# Designing a minibinder for an ESAT-6-like protein

The target is a bacterial ESAT-6-like protein.

Target sequence: MPDVKMNYGSMEQMEKAFNKAHSQVEDSMREMKKLAQMMGDGALVGMGGDAFKAAIEQKLMKRMKVLSEKMKELEQDVRGAVQATRDGVSTAQSRFK

Starting binder sequence: MLKVIKKLKKKFQKKLKKSKDPDEIIKIVIMLKFLEVVEIQLKMIKKHSKDLNKKKAKKAFEEVKKSLKIVLKDLGFDDDVDVDFDELEDEVFD

Predicted complex (target, then binder):
Amino acid sequence: MPDVKMNYGSMEQMEKAFNKAHSQVEDSMREMKKLAQMMGDGALVGMGGDAFKAAIEQKLMKRMKVLSEKMKELEQDVRGAVQATRDGVSTAQSRFK
Amino acid sequence: MLKVIKKLKKKFQKKLKKSKDPDEIIKIVIMLKFLEVVEIQLKMIKKHSKDLNKKKAKKAFEEVKKSLKIVLKDLGFDDDVDVDFDELEDEVFD
């Protein structure tokens, strides 16, 4: 069970912040993939060879995927804590009528 | 707040303005976009550490640190910058 240190409203705000951060990371990944494709298409004169462009796309996107997956793990922790808090509040409310 | 990352972004923004080499320009743009991701992730790691689970946050920080070192090297900037990872860790975890 995660160690919950926040009140309910702050946890919902944190969950929304993580959702927004995840979306921003995915947008950045798409932009970087487009930049790597521009290097592969020869749109910028003087770019390195195809092997360099392929290595950037392969290695950079791999690192971005690793970071995105780690962020998702943290987001799932937040979501679990919010759900546990919601379940506790609902139980208390039903008992107090 | 993430002064180490903000200083690093400023250094690459300055390099971008001075560069006339198309290969270097695209590498700098890629680096700046990656630093945007790093900054977002470190802010969320800090929030997770303070509010939920410091042990998981430290593991996530180590992955960001490793990735930043790798990307700096792969783009050819590892000799151009000296990132104070100890100060960065302090900024994230107080």
């Amino acid at each position: 069970m995660p160690d919950v240190k926040m009140n309910y409203g702050s946890m919902e705000q944190m969950e929304k912040a993580f959702n927004k951060a995840h979306s921003q990371v995915e947008d950045s990944m798409r932009e970087m993939k487009k930049l790597a494709q521009m290097m592969g298409d020869g749109a910028l004169v003087g770019m390195g060879g195809d092997a360099f462009k392929a290595a950037i796309e392969q290695k950079l996107m791999k690192r971005m995927k690793v970071l995105s997956e780690k962020m998702k793990e943290l987001e799932q922790d937040v979501r679990g804590a919010v759900q546990a808090t919601r379940d506790g509040v609902s139980t208390a409310q039903s008992r107090f009528k | 707040m993430l002064k180490v990352i903000k200083k690093l972004k400023k250094k690459f923004q300055k390099k971008l303005k001075k560069s006339k080499d198309p290969d270097e320009i695209i590498k700098i743009v890629i680096m700046l976009k990656f630093l945007e991701v790093v900054e977002i992730q470190l802010k969320m790691i800090k929030k997770h550490s303070k509010d939920l689970n410091k042990k998981k946050a430290k593991k996530a920080f180590e992955e960001v640190k490793k990735s930043l070192k790798i990307v700096l090297k792969d783009l050819g900037f590892d000799d151009d910058v000296d990132v104070d990872f100890d100060e960065l860790e302090d900024e994230v975890f107080d």

Every structure and outcome here reflects a computer model's prediction of the interface, and none comes from a laboratory measurement.

## The middle of helix 2 and its surroundings

Q: With the starting binder as the baseline, would E36R/I40A tighten or loosen the grip on the target?

A: Loosen it, the model predicts, so the baseline stays. On binder helix 2, I40 rests against target A21 and Q24, while E36 only grazes target S28. The new design cannot be placed reliably on the target. Alanine probably leaves a gap where isoleucine sits, but the charge reversal at position 36 may also contribute.

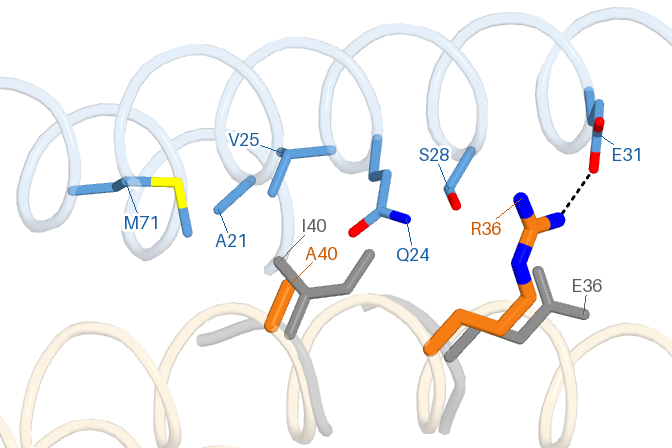
I40A and E36R are shown near target A21, Q24 and S28, with old side chains gray, new ones orange and target residues blue. Throughout, dashed lines are the polar contacts of just the one model drawn; the text follows the consensus of the predictions, so the two can differ.

Q: Does K56R improve, impair or maintain binding?

A: It likely maintains predicted binding, and the baseline keeps lysine. K56, on binder helix 3, forms a salt bridge with target D77. Arginine preserves that bridge and adds one to target E73, apparently without benefit, perhaps because water competes for these charged groups.

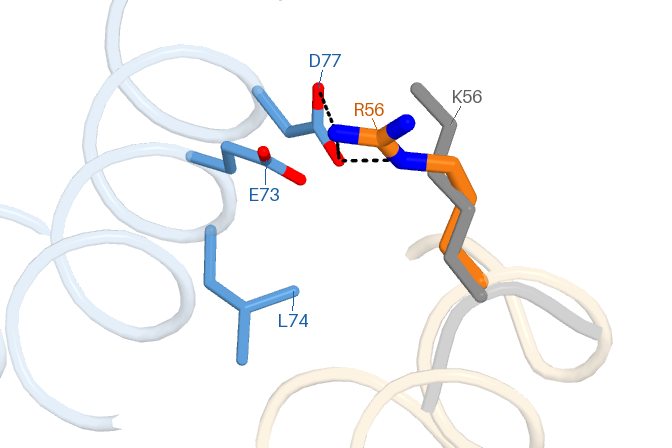
K56R is shown beside target E73, L74 and D77.

Q: Would the F34N/I70L design be expected to bind less well than the baseline?

A: Yes, weaker binding is predicted, and both replacements are dropped. F34 on binder helix 2 sits among target M32, M64 and L67, and I70 on helix 3 leans on target R63. The new contacts are uncertain. A small, polar asparagine seems a poor match for that greasy patch, although its effect cannot be separated from that of I70L.

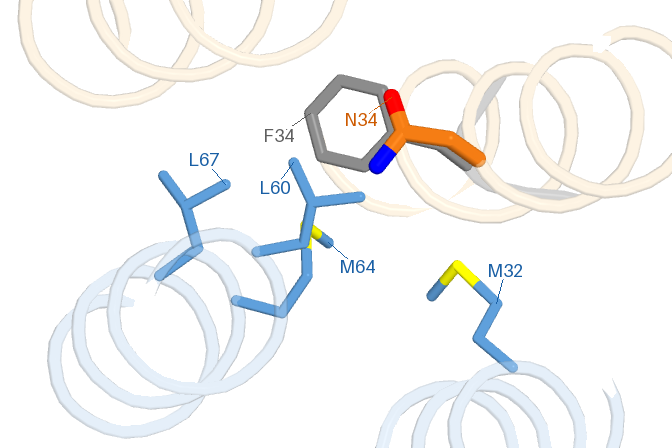
F34N is shown among target M32, L60, M64 and L67.

Q: In the computational model, does I40W/V71D tighten or loosen the complex?

A: It loosens the modelled complex greatly, so the baseline stands. Binder I40 meets target A21 and Q24, and V71 on helix 3 meets target L60 and R63. No dependable arrangement emerges for this design. Tryptophan may be too bulky for the first site, and aspartate may bury a charge beside a leucine at the second.

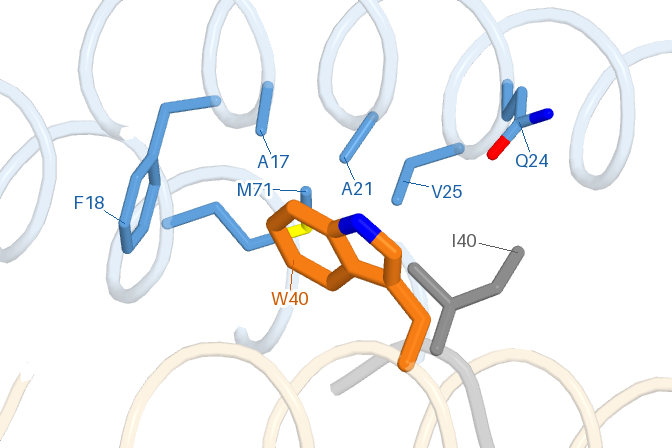
I40W is shown with target A21, Q24, V25 and M71.

Q: Would K33E strengthen or weaken the hold on the target?

A: Weaken it, by prediction, and it is not kept. K33 on binder helix 2 pairs with the negative charge of target E31 and lies against target M32. Where the glutamate would settle is unclear, but it plausibly turns an attraction to target E31 into a repulsion.

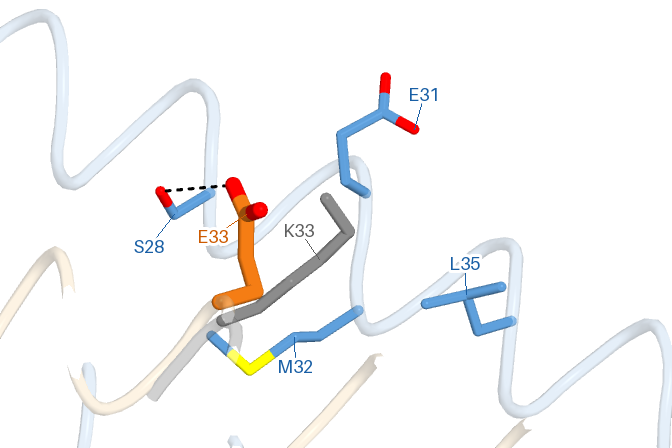
K33E is shown near target S28, E31, M32 and L35.

Q: What is your estimate for K27E/I45D: is binding improved, impaired or maintained?

A: Predicted binding is severely impaired, and the pair is discarded. Both positions lie on binder helix 2, where K27 only brushes target F52 and I45 only brushes target L74. Such faint contacts do not explain so large a loss, and the new ones cannot be read reliably. Aspartate might destabilize the helix or the binder's own core.

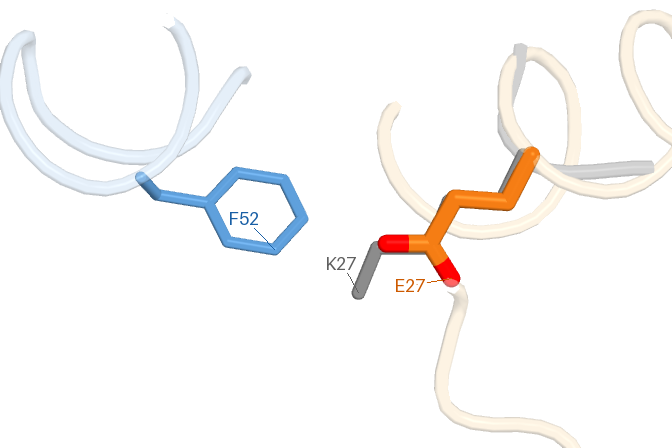
K27E is shown near target F52, with the variant laid onto the baseline's pose.

Q: Should M44W/L52A be expected to bind less well than the baseline?

A: Yes, weaker binding is expected, so neither replacement stays. Along binder helix 2, M44 nestles among target A17, F18, A21 and M71, and L52 touches target M14 and V78. The model is unsure how this design docks. Tryptophan could overfill the first site, alanine could give up useful contact at the second, or both.

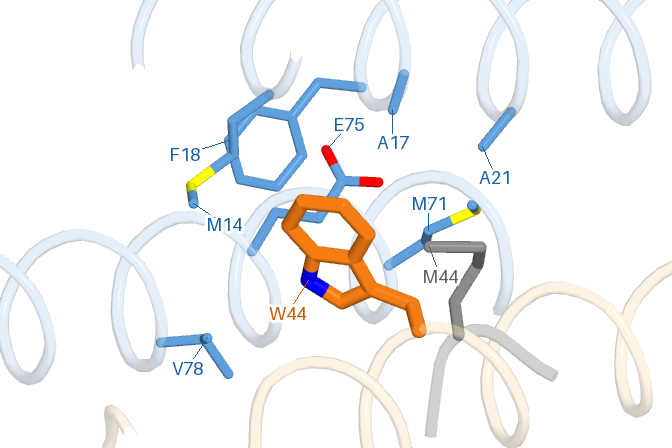
M44W is shown among target A17, F18, A21 and M71.

## From the target's loop along helix 2

Q: Does D23E make the modelled complex tighter or looser?

A: Neither; predicted binding is about the same, and the baseline keeps aspartate. D23, near the start of binder helix 2, touches M47 in a target loop. Glutamate trades this for a glancing contact with target M39, which suggests that the length of an acidic side chain matters little here.

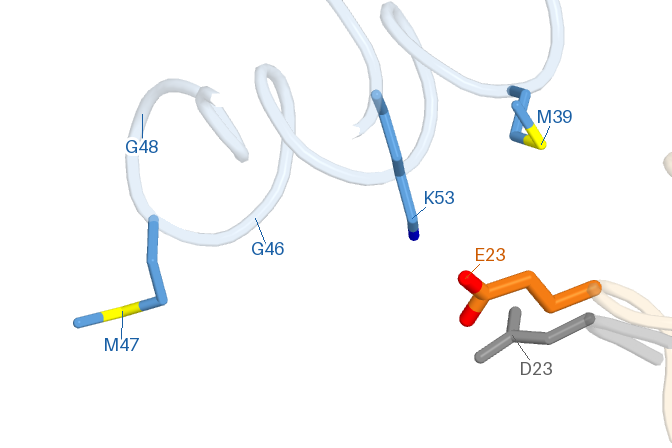
D23E is shown near target M39, M47 and K53.

Q: Would D23K/Q41L tighten or loosen the grip?

A: Tighten it, the model predicts, and this design becomes the baseline. Binder K23 keeps the contact with target M47 and also reaches target M39 and F52. Midway along helix 2, L41 lies against target L67 and M71 as glutamine does, but gives up a hydrogen bond to the backbone of L67. Binder H48 also loses touch with target F18. Lysine's reach, leucine's match to nonpolar neighbours, or both may outweigh these losses.

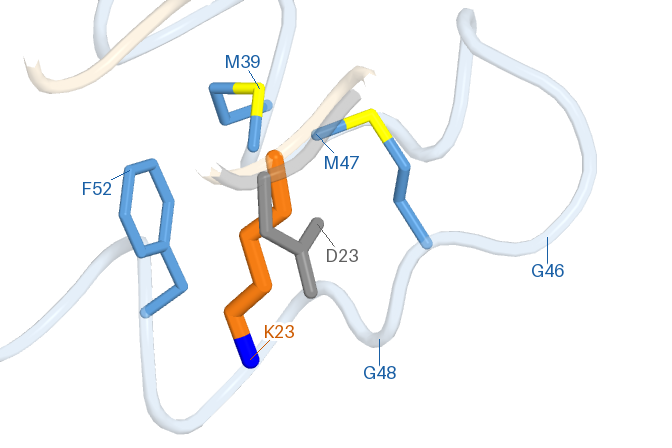
D23K is shown with target M39, M47 and F52.

## Helix 3 and the neighbouring face of helix 2

Q: Is K56Q/E63P likely to improve, impair or maintain binding?

A: It is predicted to impair binding greatly, and the baseline is unchanged. On binder helix 3, K56 forms a salt bridge with target D77, while E63 forms one with target R63 and touches target V66 and K70. The new design has no trustworthy placement. Both charges are gone, and proline may also disrupt the helix because its backbone cannot donate a hydrogen bond.

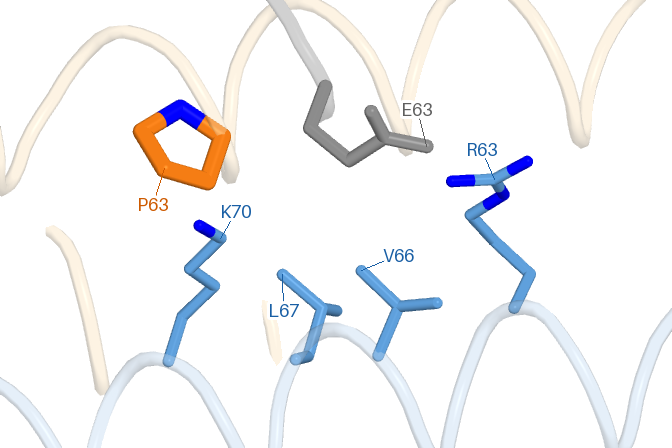
E63P is shown beside target R63, V66, L67 and K70.

Q: Would weaker binding be expected from F34Y/M44R?

A: Yes, far weaker binding is predicted, and the pair is dropped. Binder F34 contacts target M64 and L67, and binder M44 contacts target F18, A21 and M71. The model cannot settle on a new arrangement. Both sites are nonpolar, so burying arginine's charge or tyrosine's hydroxyl is a likely cost, though their shares are unknown.

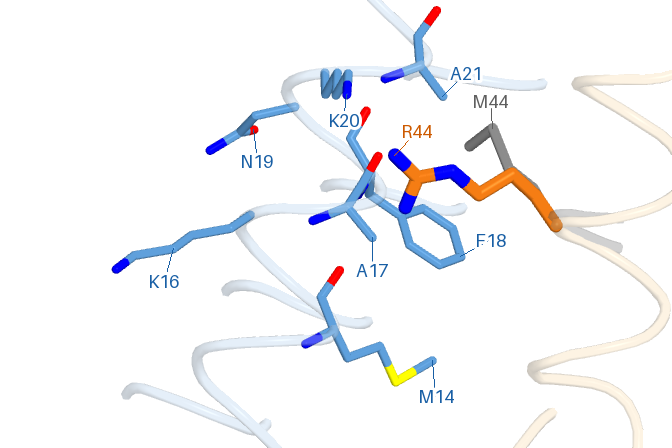
M44R is shown near target A17, F18 and A21, with the variant laid onto the baseline's pose.

Q: In the model, does V29K tighten or loosen the complex?

A: It tightens the modelled complex and joins the baseline. On binder helix 2, valine and lysine both lie against target L35, and nearby binder I26 gains a contact with target M38. Lysine's carbon stem may do valine's job while its charged tip faces water. The predicted gain belongs to this one replacement, even though the mechanism is uncertain.

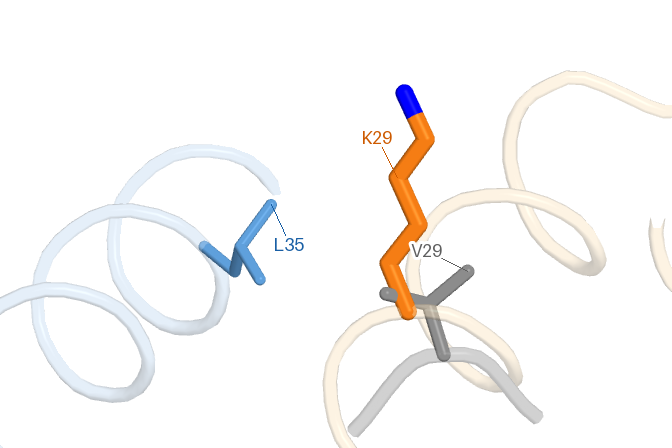
V29K is shown next to target L35.

Q: Would E63W/I70Y firm up or slacken the hold on the target?

A: Slacken it greatly, by prediction, so both are left out. On binder helix 3, W63 still touches target V66 and K70, and Y70 still leans on target R63. However, R63 loses its salt bridge with binder E63 and its hydrogen bond with binder S67. A new bridge from binder D74 apparently fails to compensate, suggesting that this arginine is better served by its earlier polar partners than by bulky rings.

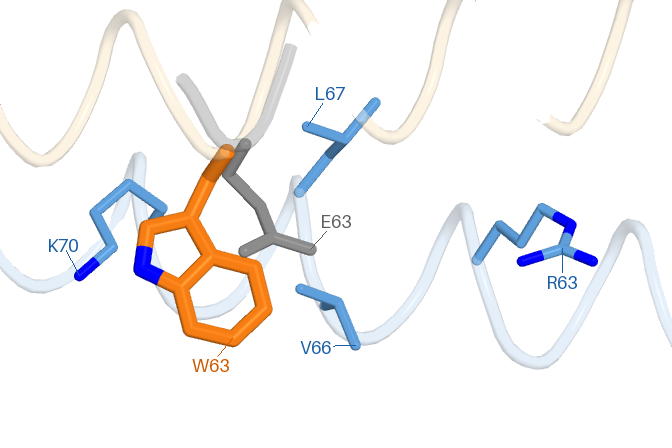
E63W is shown with target R63, V66, L67 and K70.

## The two ends of helix 2 and the positions between

Q: Do you estimate that M44L/H48Y improves, impairs or maintains binding?

A: It improves predicted binding, giving a new baseline. Binder L44 keeps the contacts with target F18 and M71 and exchanges target A21 for A17. One turn along helix 2, Y48 retains histidine's contact with target L74 and its hydrogen bond to target D77, and also reaches target V78. The larger ring may cover more nonpolar surface without sacrificing the polar link, but leucine could contribute too.

Nearby, binder D51 gains a hydrogen bond to target S10 and a contact with target M11. Binder A60 takes over from E63 against target K70.

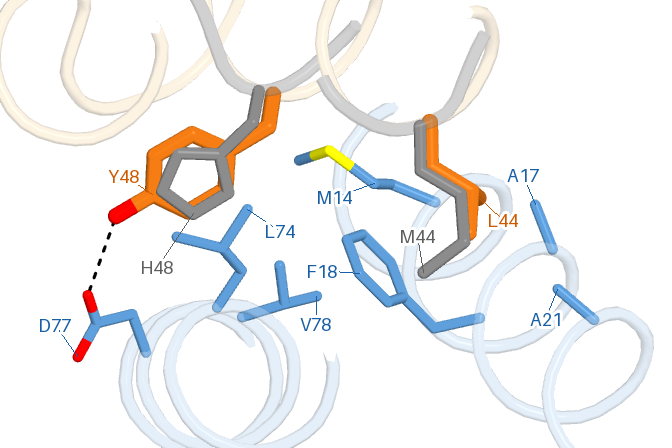
H48Y and M44L are shown among target A17, F18, L74, D77 and V78.

Q: Is K23Y/I40L expected to bind less well than the baseline?

A: No, comparable binding is expected, and the baseline stays. Binder K23 at this stage touches only target M39, whereas tyrosine adds target L44 and F52. Binder L40 meets target A21 and Q24 just as isoleucine does, and the binder's own L44 loses target M71. Leucine seems an adequate stand-in at position 40, though opposing effects could be cancelling.

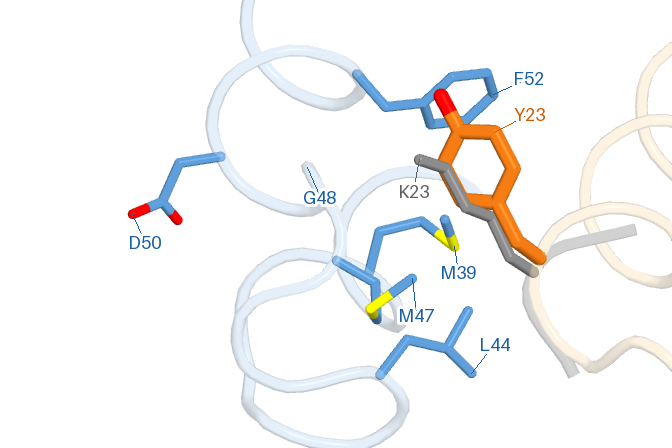
K23Y is shown near target M39, L44 and F52.

Q: Does K23W/I40S tighten or loosen the computed complex?

A: It loosens the computed complex and is set aside. Binder W23 spreads beyond target M39 to target L44, G48, G49 and F52. Binder S40, however, loses target A21 and only skims target Q24. On helix 3, S67 replaces V71 in resting against target R63. Losing the nonpolar bulk at position 40 is a plausible cause, in line with the I40A design, but neither design tests that position alone.

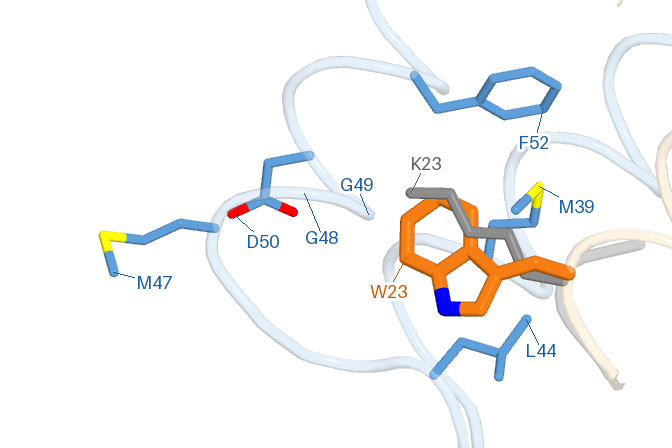
K23W is shown with target M39, L44, G48, G49 and F52.

Q: Would K33I/L52R/D74M tighten or loosen the grip on the target?

A: Tighten it, the model predicts, and all three enter the baseline. Binder K33 by now touches target E31 and M32 without a salt bridge, and isoleucine keeps both contacts while adding target S28. At the end of helix 2, R52 stays against target M11 and trades target V78 for a salt bridge with target D77. On helix 3, D74 hardly reaches target I56 and K59, whereas M74 settles against target K59 and L60.

Binder Y48 also gains target M14, while contacts lapse between binder L44 and target M71, binder D51 and target M11, and binder V71 and target R63. Added nonpolar packing and the new charge pair could each help, so no single replacement earns the credit.

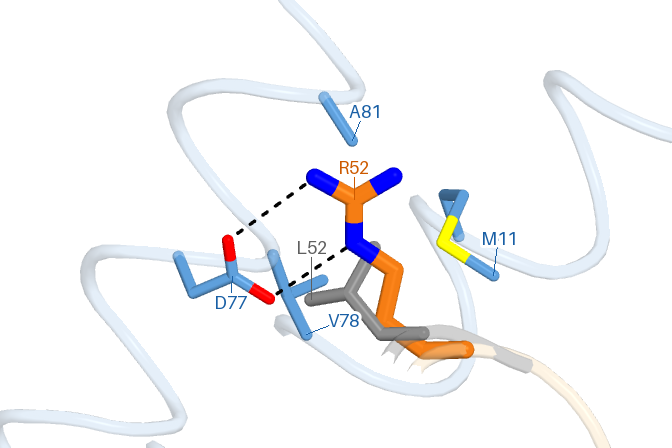
L52R is shown beside target M11, D77, V78 and A81.

Q: Does K47P/D51L improve, impair or maintain binding?

A: It likely maintains predicted binding and is not adopted. Late in binder helix 2, K47 lies against target M14, which proline scarcely reaches. Binder L51 keeps its contact with that methionine but loses the hydrogen bond to target S10. Elsewhere, binder F34 replaces I30 against target M32. The contacts do not explain why these losses, and a proline within a helix, are tolerated.

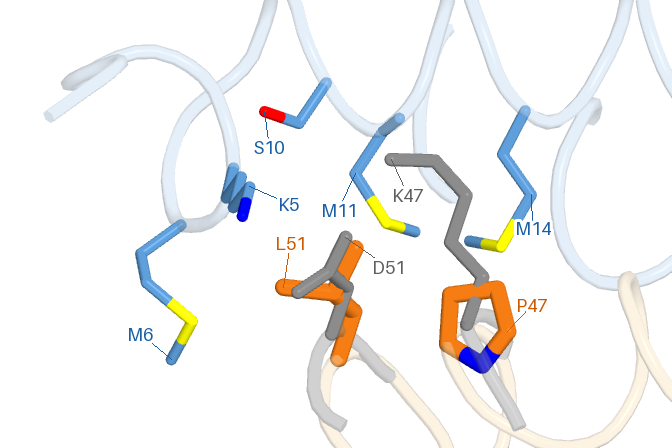
D51L and K47P are shown near target S10, M11 and M14.

Q: Would K23R/L41I be expected to bind less well than the baseline?

A: No, comparable binding is predicted, so the baseline holds. Binder K23 now touches target M39 and M47 and hydrogen-bonds to the backbone of M47, whereas arginine retains only M39. Binder P22 and I26 gain contacts with target L44, which may compensate. At binder position 41, isoleucine meets target L67 and M71 just as leucine does.

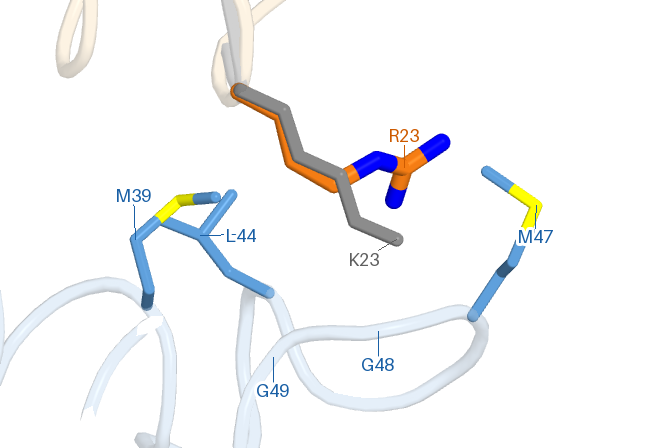
K23R is shown with target M39, L44 and M47.

## The whole interface

The best design carries D23K/V29K/K33I/Q41L/M44L/H48Y/L52R/D74M. It is predicted to bind far better than the starting binder, and its interface is modelled with confidence.

Final binder sequence: MLKVIKKLKKKFQKKLKKSKDPKEIIKIKIMLIFLEVVEILLKLIKKYSKDRNKKKAKKAFEEVKKSLKIVLKMLGFDDDVDVDFDELEDEVFD

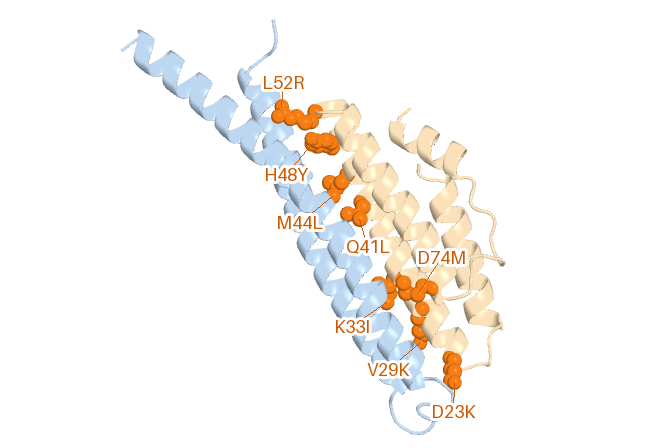
The final complex is shown with the target pale blue, the binder pale orange and the side chains that differ from the start as orange spheres.

The predictions favor a long nonpolar stripe on binder helix 2, laid against the target's methionine-rich helices. Binder I26, I30 and I33 together cover target M32, L35, M38 and M39, while binder F34, V37 and L41 cover target M64, L67 and M71. Medium-sized aliphatic side chains appear to suit binder positions 40 and 44, facing target A17, F18 and A21. On helix 3, V71 and M74 extend this surface to target L60.

Around that stripe, the predictions favor side chains that combine packing with polar chemistry. Binder K23 reaches the target's loop, and binder K29 lies along target L35. Target D77 takes a hydrogen bond from binder Y48 and salt bridges from binder R52 and K56, while target R63 pairs with binder E63 and S67. Among the retained replacements, only V29K is tested alone, so the others are supported as combinations.

The predictions disfavor a negative charge at binder position 33, opposite target E31. Judging from combined replacements, they also disfavor polar or charged groups at binder positions 34, 44, 45 and 71, very small side chains at 40, tryptophan at 40 or 44, and proline or tryptophan in place of E63. Extra contacts alone, such as the added salt bridge from binder R56, do not guarantee better predicted binding.